# Minibinder mutants against a cytosolic protein

The target was a cytosolic protein, possibly a single domain of it.

Target sequence: MALSTRNIKQQGNQIAELLPRIEIIQQLGNALLLADNAGADSTILHHQTKQAFSVIFEMTEQLYKDLDLIACKLINCDDDKELEVIRRHER

Starting binder sequence: SRRERRHRLALGMFKVMKQVMQELPTGPTADDVRDKAAEVARKVYPDPDDVAVVKKHAEKATAPHRSEPSLSVKSLFDIVGALFLGVVNDD

Here is the predicted structure of the unmutated complex.
Amino acid sequence: MALSTRNIKQQGNQIAELLPRIEIIQQLGNALLLADNAGADSTILHHQTKQAFSVIFEMTEQLYKDLDLIACKLINCDDDKELEVIRRHER
Amino acid sequence: SRRERRHRLALGMFKVMKQVMQELPTGPTADDVRDKAAEVARKVYPDPDDVAVVKKHAEKATAPHRSEPSLSVKSLFDIVGALFLGVVNDD
Repeated sequence: MALSTRNIKQQGNQIAELLPRIEIIQQLGNALLLADNAGADSTILHHQTKQAFSVIFEMTEQLYKDLDLIACKLINCDDDKELEVIRRHER
Repeated sequence: SRRERRHRLALGMFKVMKQVMQELPTGPTADDVRDKAAEVARKVYPDPDDVAVVKKHAEKATAPHRSEPSLSVKSLFDIVGALFLGVVNDD
């Protein structure tokens, strides 16, 4: 499917909607670093670190999948054009 | 293809690192992270070549931190970043 201006704008809007997730991930990491620097109890810090990394990995995994989907929509338009040229050549 | 390999490795690495962080002991050492990453990678990746990639980069990512009696939160972030990027960008 050929890319239209509307489709490109829609993909750009979807990327923009993902940006706040990056900010939340940064804030979780910064909170752990602040607690560590402030001398938080090692048992409490250990538990909080496990929970925060679990959230960070789930959020980054979902972010990766959402960005990969957007990338595939953009790349597949070009790949479909290339595949069509290859098919004509094989005749 | 390089993109398909990177995608496969990345999706597995989200699972590996999530489980690693959940299973680390209190006050973990660099060796704890290296060994746990290798152990979990064997559970996550069916292809032993992918497991070997994780083991290689777990060694590389943890090596600068071996002198720490237990890893700080910052060192954990540094190791996670280096390990993940090393695996997904592996030649």

All structures and binding outcomes described here were predicted by a computational model, and none was measured in an experiment.

## H7R

The mutation H7R, in the binder's first helix, improved the modelled interface. Histidine had rested against target Y64 and D68. Arginine gave up Y64 but formed a salt bridge with D68, which probably suited the longer, positively charged side chain. Although binder K18 lost its salt bridge to target E58, this mutant became the running best.

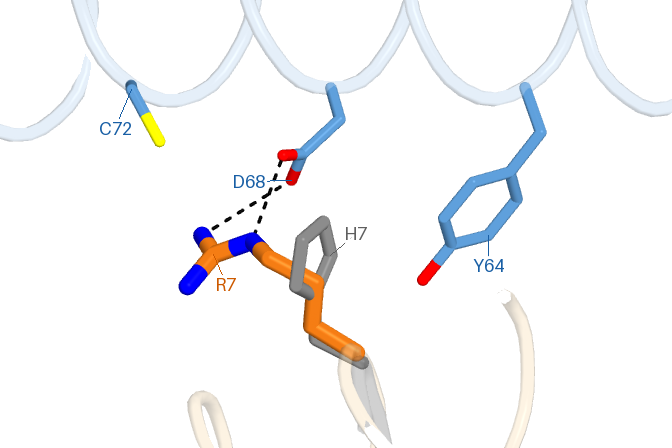
H7R, with the old side chain in gray, the new one in orange, and target Y64, D68 and C72 in blue. Each close-up shows one of several predicted models, with close polar atoms joined by dashes; a bond that most other predictions lack is treated as absent in the text.

## R7M and T26S

Combining R7M with T26S, in the loop after helix 1, gave a mutant that ranked lower than the running best. Methionine touched target Y64 and D68 but could not keep the salt bridge, while serine stayed against target H46 as threonine had. Binder L11 also lost target Y64, and binder L24 its backbone hydrogen bond to target K50. The missing charge pair was a plausible cause, though neither mutation was tested alone.

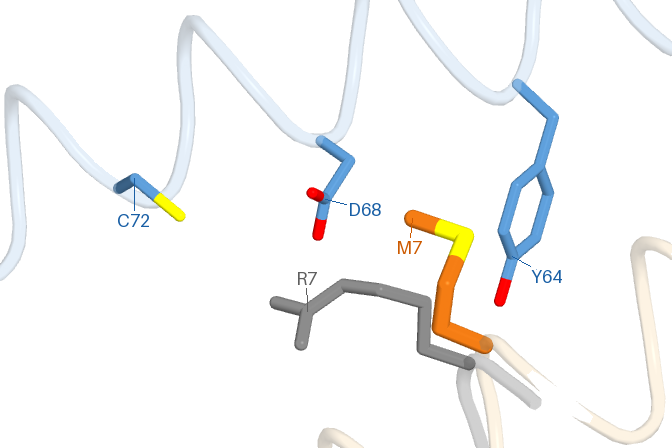
R7M beside target Y64, D68 and C72.

## K74Y

With K74Y in helix 4, the ranking stayed about the same. Tyrosine settled against target L33, which lysine had only grazed, but binder V73 lost its backbone hydrogen bond to target D36. The gain and loss may have cancelled out, and the mutation was not kept.

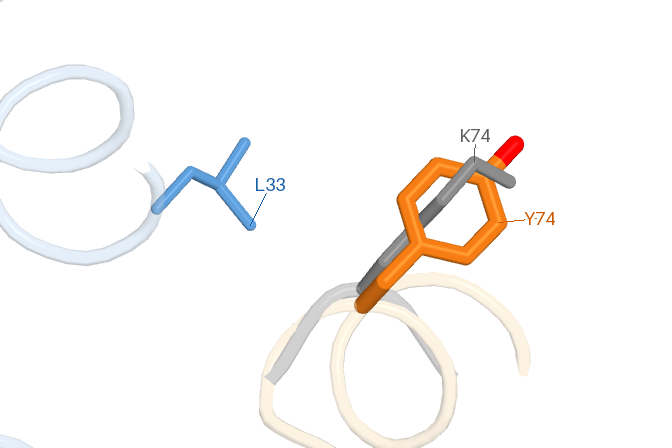
K74Y next to target L33.

## M17F

M17F, in helix 1, left predicted binding essentially unchanged. Both side chains lay against target F57, so the aromatic ring found no new partner, and the hydrogen bond from the backbone of binder V73 to target D36 disappeared. The running best kept methionine.

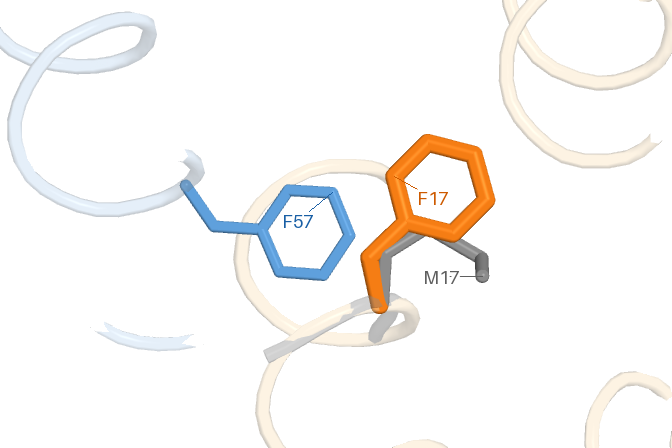
M17F with target F57.

## L11P and S72T

The mutant carrying L11P and S72T ranked far lower, and the model could not place it reliably on the target. Binder L11 had sat against target Y64 and K65, whereas binder S72, in a loop, had only brushed target D36. Proline was the likelier cause, since it both removed the leucine side chain and could disrupt the backbone hydrogen bonding of helix 1.

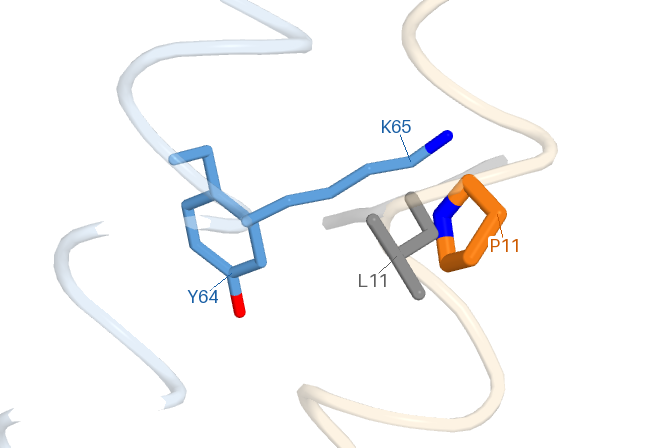
L11P near target Y64 and K65.

## R7E and K74E

Together, R7E and K74E made the modelled interface deteriorate sharply, leaving no dependable pose. Binder R7 had paired with target D68, and a glutamate there would be expected to repel that aspartate. Binder K74 had scarcely reached target L33, but its charge reversal may also have contributed.

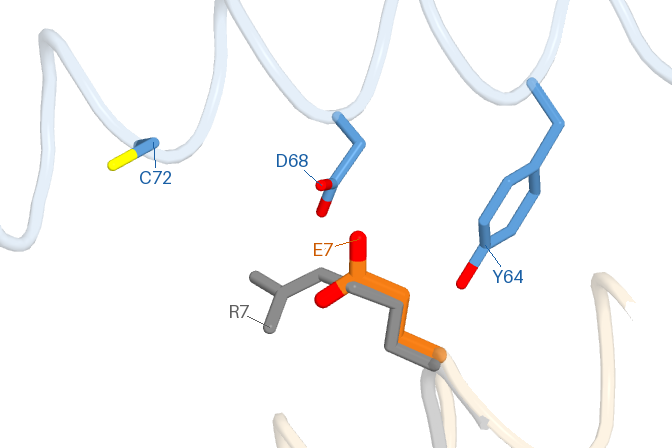
R7E alongside target Y64, D68 and C72.

## L11M and M21G

Predicted binding was far worse with L11M and M21G, both in helix 1, and the binder's placement became uncertain. In the running best, binder L11 had met target Y64 and K65, and binder M21 had covered target F53 and F57. Glycine offers no side chain to cover those rings and tends to destabilize helices, so it probably mattered more than the milder change at position 11.

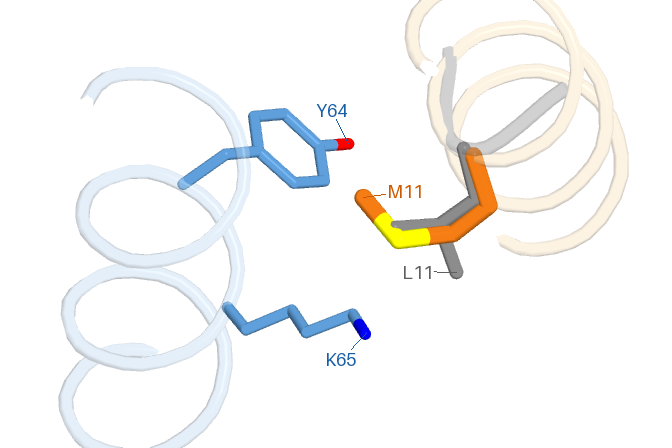
L11M, laid onto the earlier design's pose, with target Y64 and K65.

## F77S

On its own, F77S in helix 4 ranked far lower. The phenylalanine had occupied a hydrophobic patch formed by target G29, L32, L33, F53 and I56. No trustworthy pose emerged with serine, which was presumably too small and polar to fill that space.

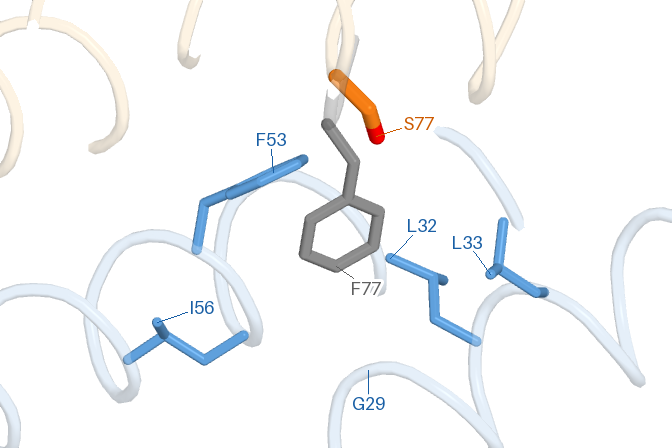
F77S among target G29, L32, L33, F53 and I56.

## F14N, M17L and V73F

The triple mutant F14N, M17L and V73F was predicted to bind far worse, with no reliable arrangement of the complex. Binder F14 had contacted target T60, E61 and Y64, and binder M17 had contacted target F57. Binder V73, in helix 4, had nestled among target L32, L33, D36 and L45. Losing a ring at position 14 or crowding one into position 73 could each have hurt, but the three effects could not be separated.

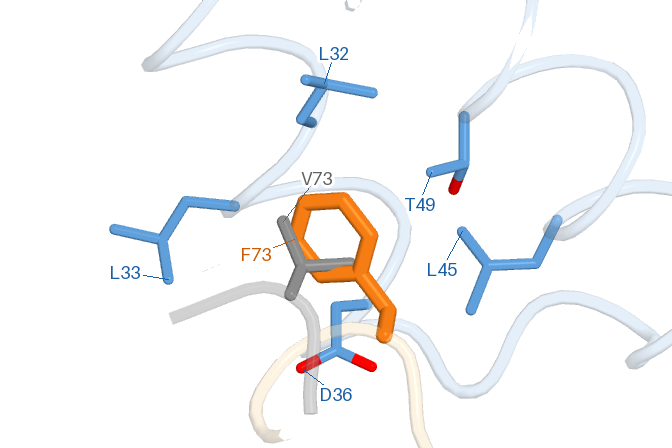
V73F with target L32, L33, D36, L45 and T49.

## M17Y and V73K

The ranking fell steeply with M17Y and V73K, and the new contacts could not be read with confidence. Lysine would bring a long, charged chain into valine's mostly hydrophobic site, a likely mismatch even with target D36 nearby. Since phenylalanine had been tolerated at binder position 17, beside target F57, tyrosine seemed the lesser suspect, though its hydroxyl might have mattered.

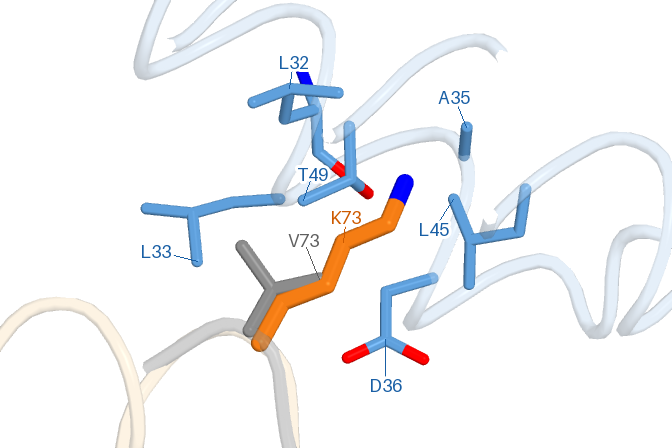
V73K, laid onto the earlier design's pose, amid target L32, L33, D36 and L45.

## Q22M

Q22M, near the end of helix 1, ranked lower. Glutamine had hydrogen-bonded to target K50 through its own backbone and had also used its side chain to reach the backbone of that lysine. Methionine kept only the first interaction. The salt bridge between binder K18 and target E58 returned, but apparently did not make up for the lost amide.

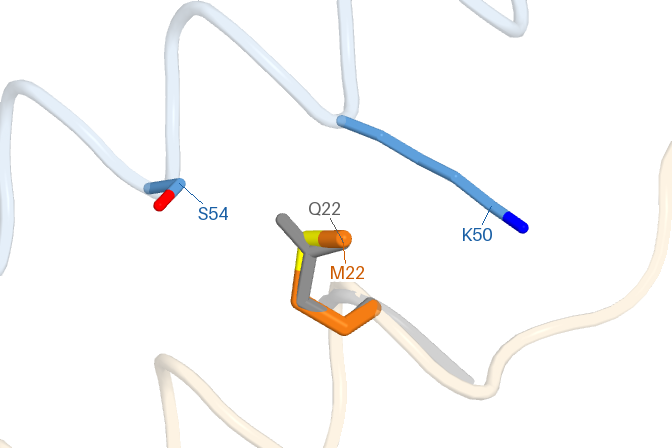
Q22M beside target K50 and S54.

## T26E, Y45F and G81I

The modelled interface improved when T26E, Y45F and G81I were added to the running best, which until then carried only H7R. Threonine had touched just target H46. Glutamate kept that contact, lay against target T43, and hydrogen-bonded to target S42 and T43, including the latter's backbone. Binder K18 regained its salt bridge to target E58, while binder L24 lost its backbone bond to target K50.

Binder positions 45, in a loop, and 81, in helix 4, made no consistent target contact before or after. The new polar network was therefore the most plausible explanation, though it was not isolated. All three mutations were carried forward.

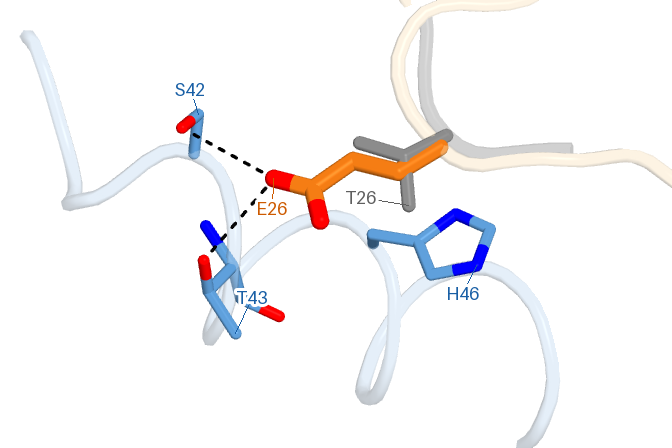
T26E with target S42, T43 and H46.

## R6I, Q22W and E26S

Against the new running best, R6I, Q22W and E26S ranked far lower and gave no credible pose. Binder R6, in helix 1, had only skimmed target Y64, but binder Q22 had hydrogen-bonded to target K50, and binder E26 to target S42 and T43. A bulky tryptophan and a short serine may have been unable to reproduce those bonds.

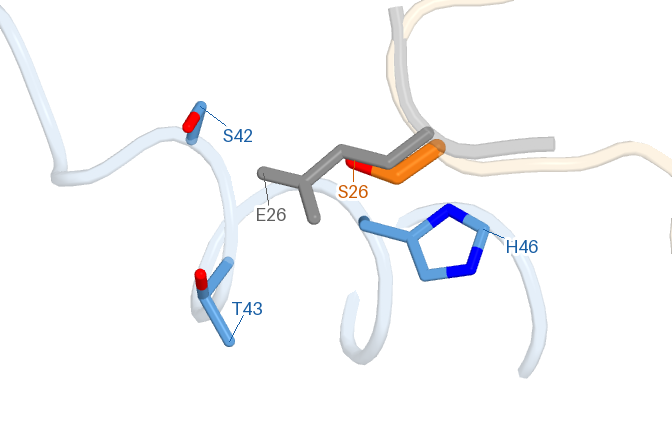
E26S near target S42, T43 and H46.

## R7I, K18T and V73L

With R7I, K18T and V73L, the binder was predicted to bind far worse and could not be positioned with confidence. The first two mutations removed the positive charges that had paired with target D68 and E58, respectively. Leucine may also have fitted poorly in valine's place among target L32, L33 and L45.

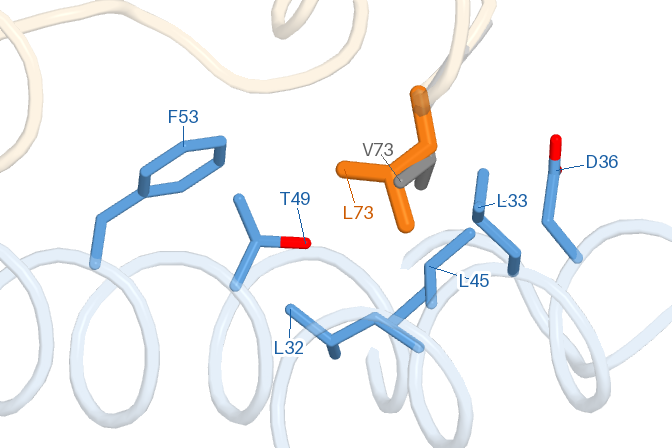
V73L among target L32, L33, D36, L45, T49 and F53.

## K18N and P25Q

K18N and P25Q together ranked about level with the running best and were not kept. Asparagine lost the salt bridge to target E58 but stayed against target F57 and added target S54. In the loop, glutamine had as little contact with target H46 as proline had. The charge at binder position 18 thus appeared dispensable.

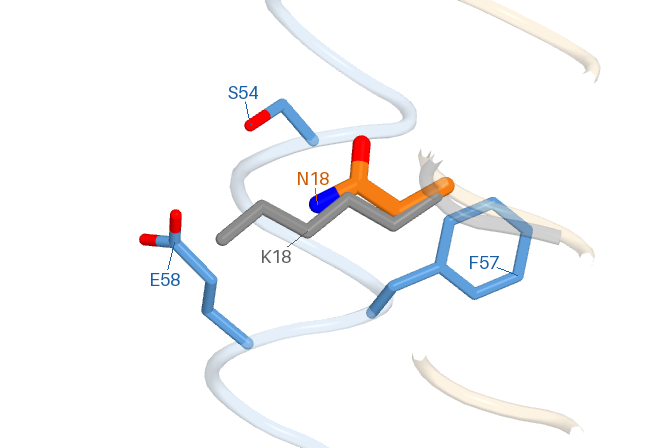
K18N beside target S54, F57 and E58.

## V80F and I81G

The helix 4 pair V80F and I81G, the latter restoring the starting glycine, was predicted to bind better. Valine had reached only target F57, whereas phenylalanine spanned target F53 and F57. Binder position 81 still had no lasting target contact. Elsewhere, binder M21 gained a contact with target K50, binder L24 recovered its backbone bond to that lysine, and binder F77 lost target L32.

Fuller coverage of the aromatic patch probably helped, although the reversion may have contributed. This mutant became the running best.

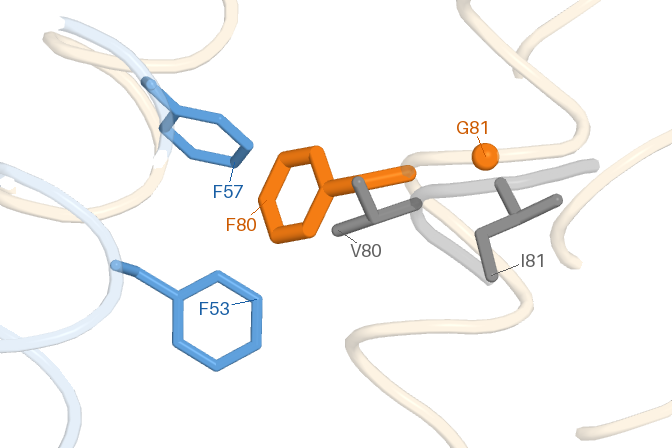
V80F and I81G with target F53 and F57.

## F14G and V73L

A large deterioration of the modelled interface followed F14G and V73L, and no pose was dependable. Glycine removed the ring that had lain against target T60, E61 and Y64, and may have loosened helix 1. Leucine might have crowded the site around target L32 and L45, but it was never tested alone.

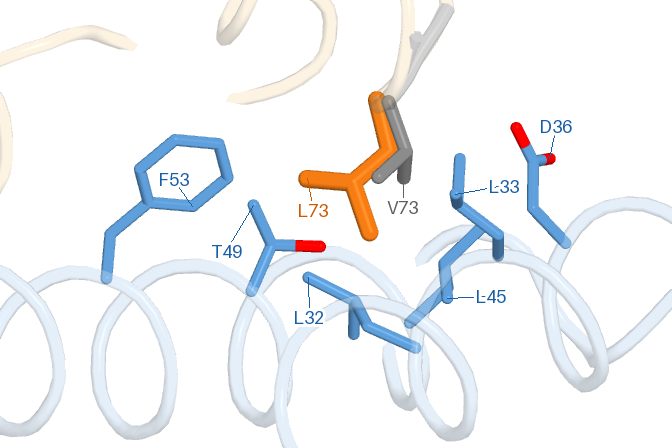
V73L, laid onto the earlier design's pose, with target L32, L33, D36 and L45.

## F14M

The single mutant F14M ranked lower and was set aside. Methionine preserved the contacts with target T60 and E61 but lost target Y64. This suggested that packing an aromatic ring against that tyrosine gave something a flexible hydrophobic chain could not.

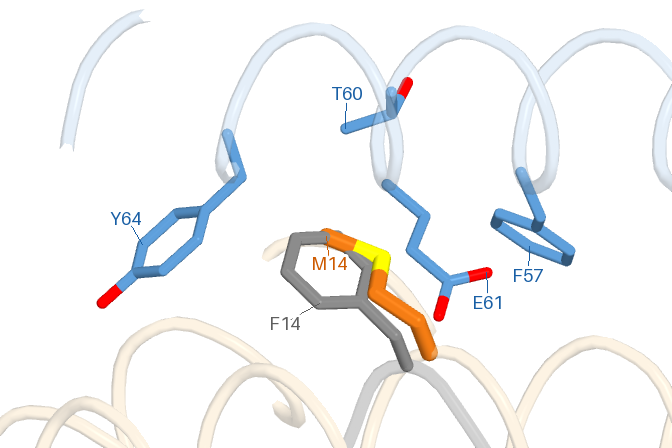
F14M beside target F57, T60, E61 and Y64.

## H7R, T26E, Y45F and V80F

The best design overall carried H7R, T26E, Y45F and V80F. It ranked far higher than the start, and its interface was predicted with confidence.

Final binder sequence: SRRERRRRLALGMFKVMKQVMQELPEGPTADDVRDKAAEVARKVFPDPDDVAVVKKHAEKATAPHRSEPSLSVKSLFDIFGALFLGVVNDD

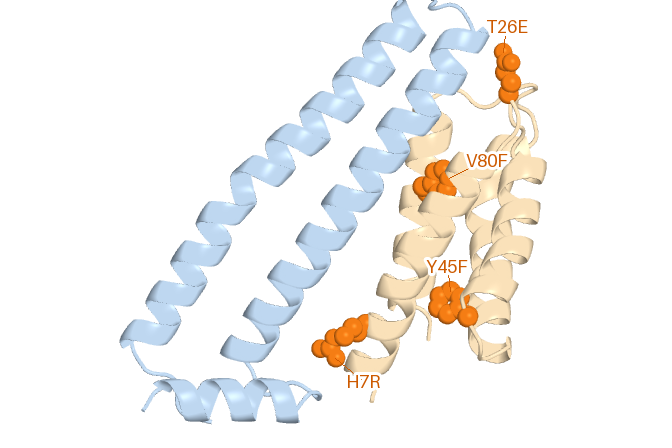
The whole final complex, with the target in pale blue, the binder in pale orange, and side chains that differ from the start as orange spheres.

## What the predictions favored

The predictions favored a hydrophobic core contributed by binder helices 1 and 4. Phenylalanine suited binder position 77 against target L33, F53 and I56, position 14 against target Y64, and probably position 80 across target F53 and F57. Binder L11, M21 and a compact V73 accompanied these rings, though they were only ever changed alongside other residues. Binder position 17 accepted methionine or phenylalanine.

Around that core, the higher-ranked binders had polar side chains with enough reach: R7 for target D68, Q22 for the backbone of target K50, and E26 for target S42 and T43. Binder positions 18, 25 and 74 tolerated some change without predicted gain.

The predictions disfavored a small polar residue at binder position 77 and methionine at 14 or 22. On the less direct evidence of combined mutations, they also argued against proline or glycine on the contact face of helix 1, loss of the positive charge at position 7, and larger or charged side chains at position 73.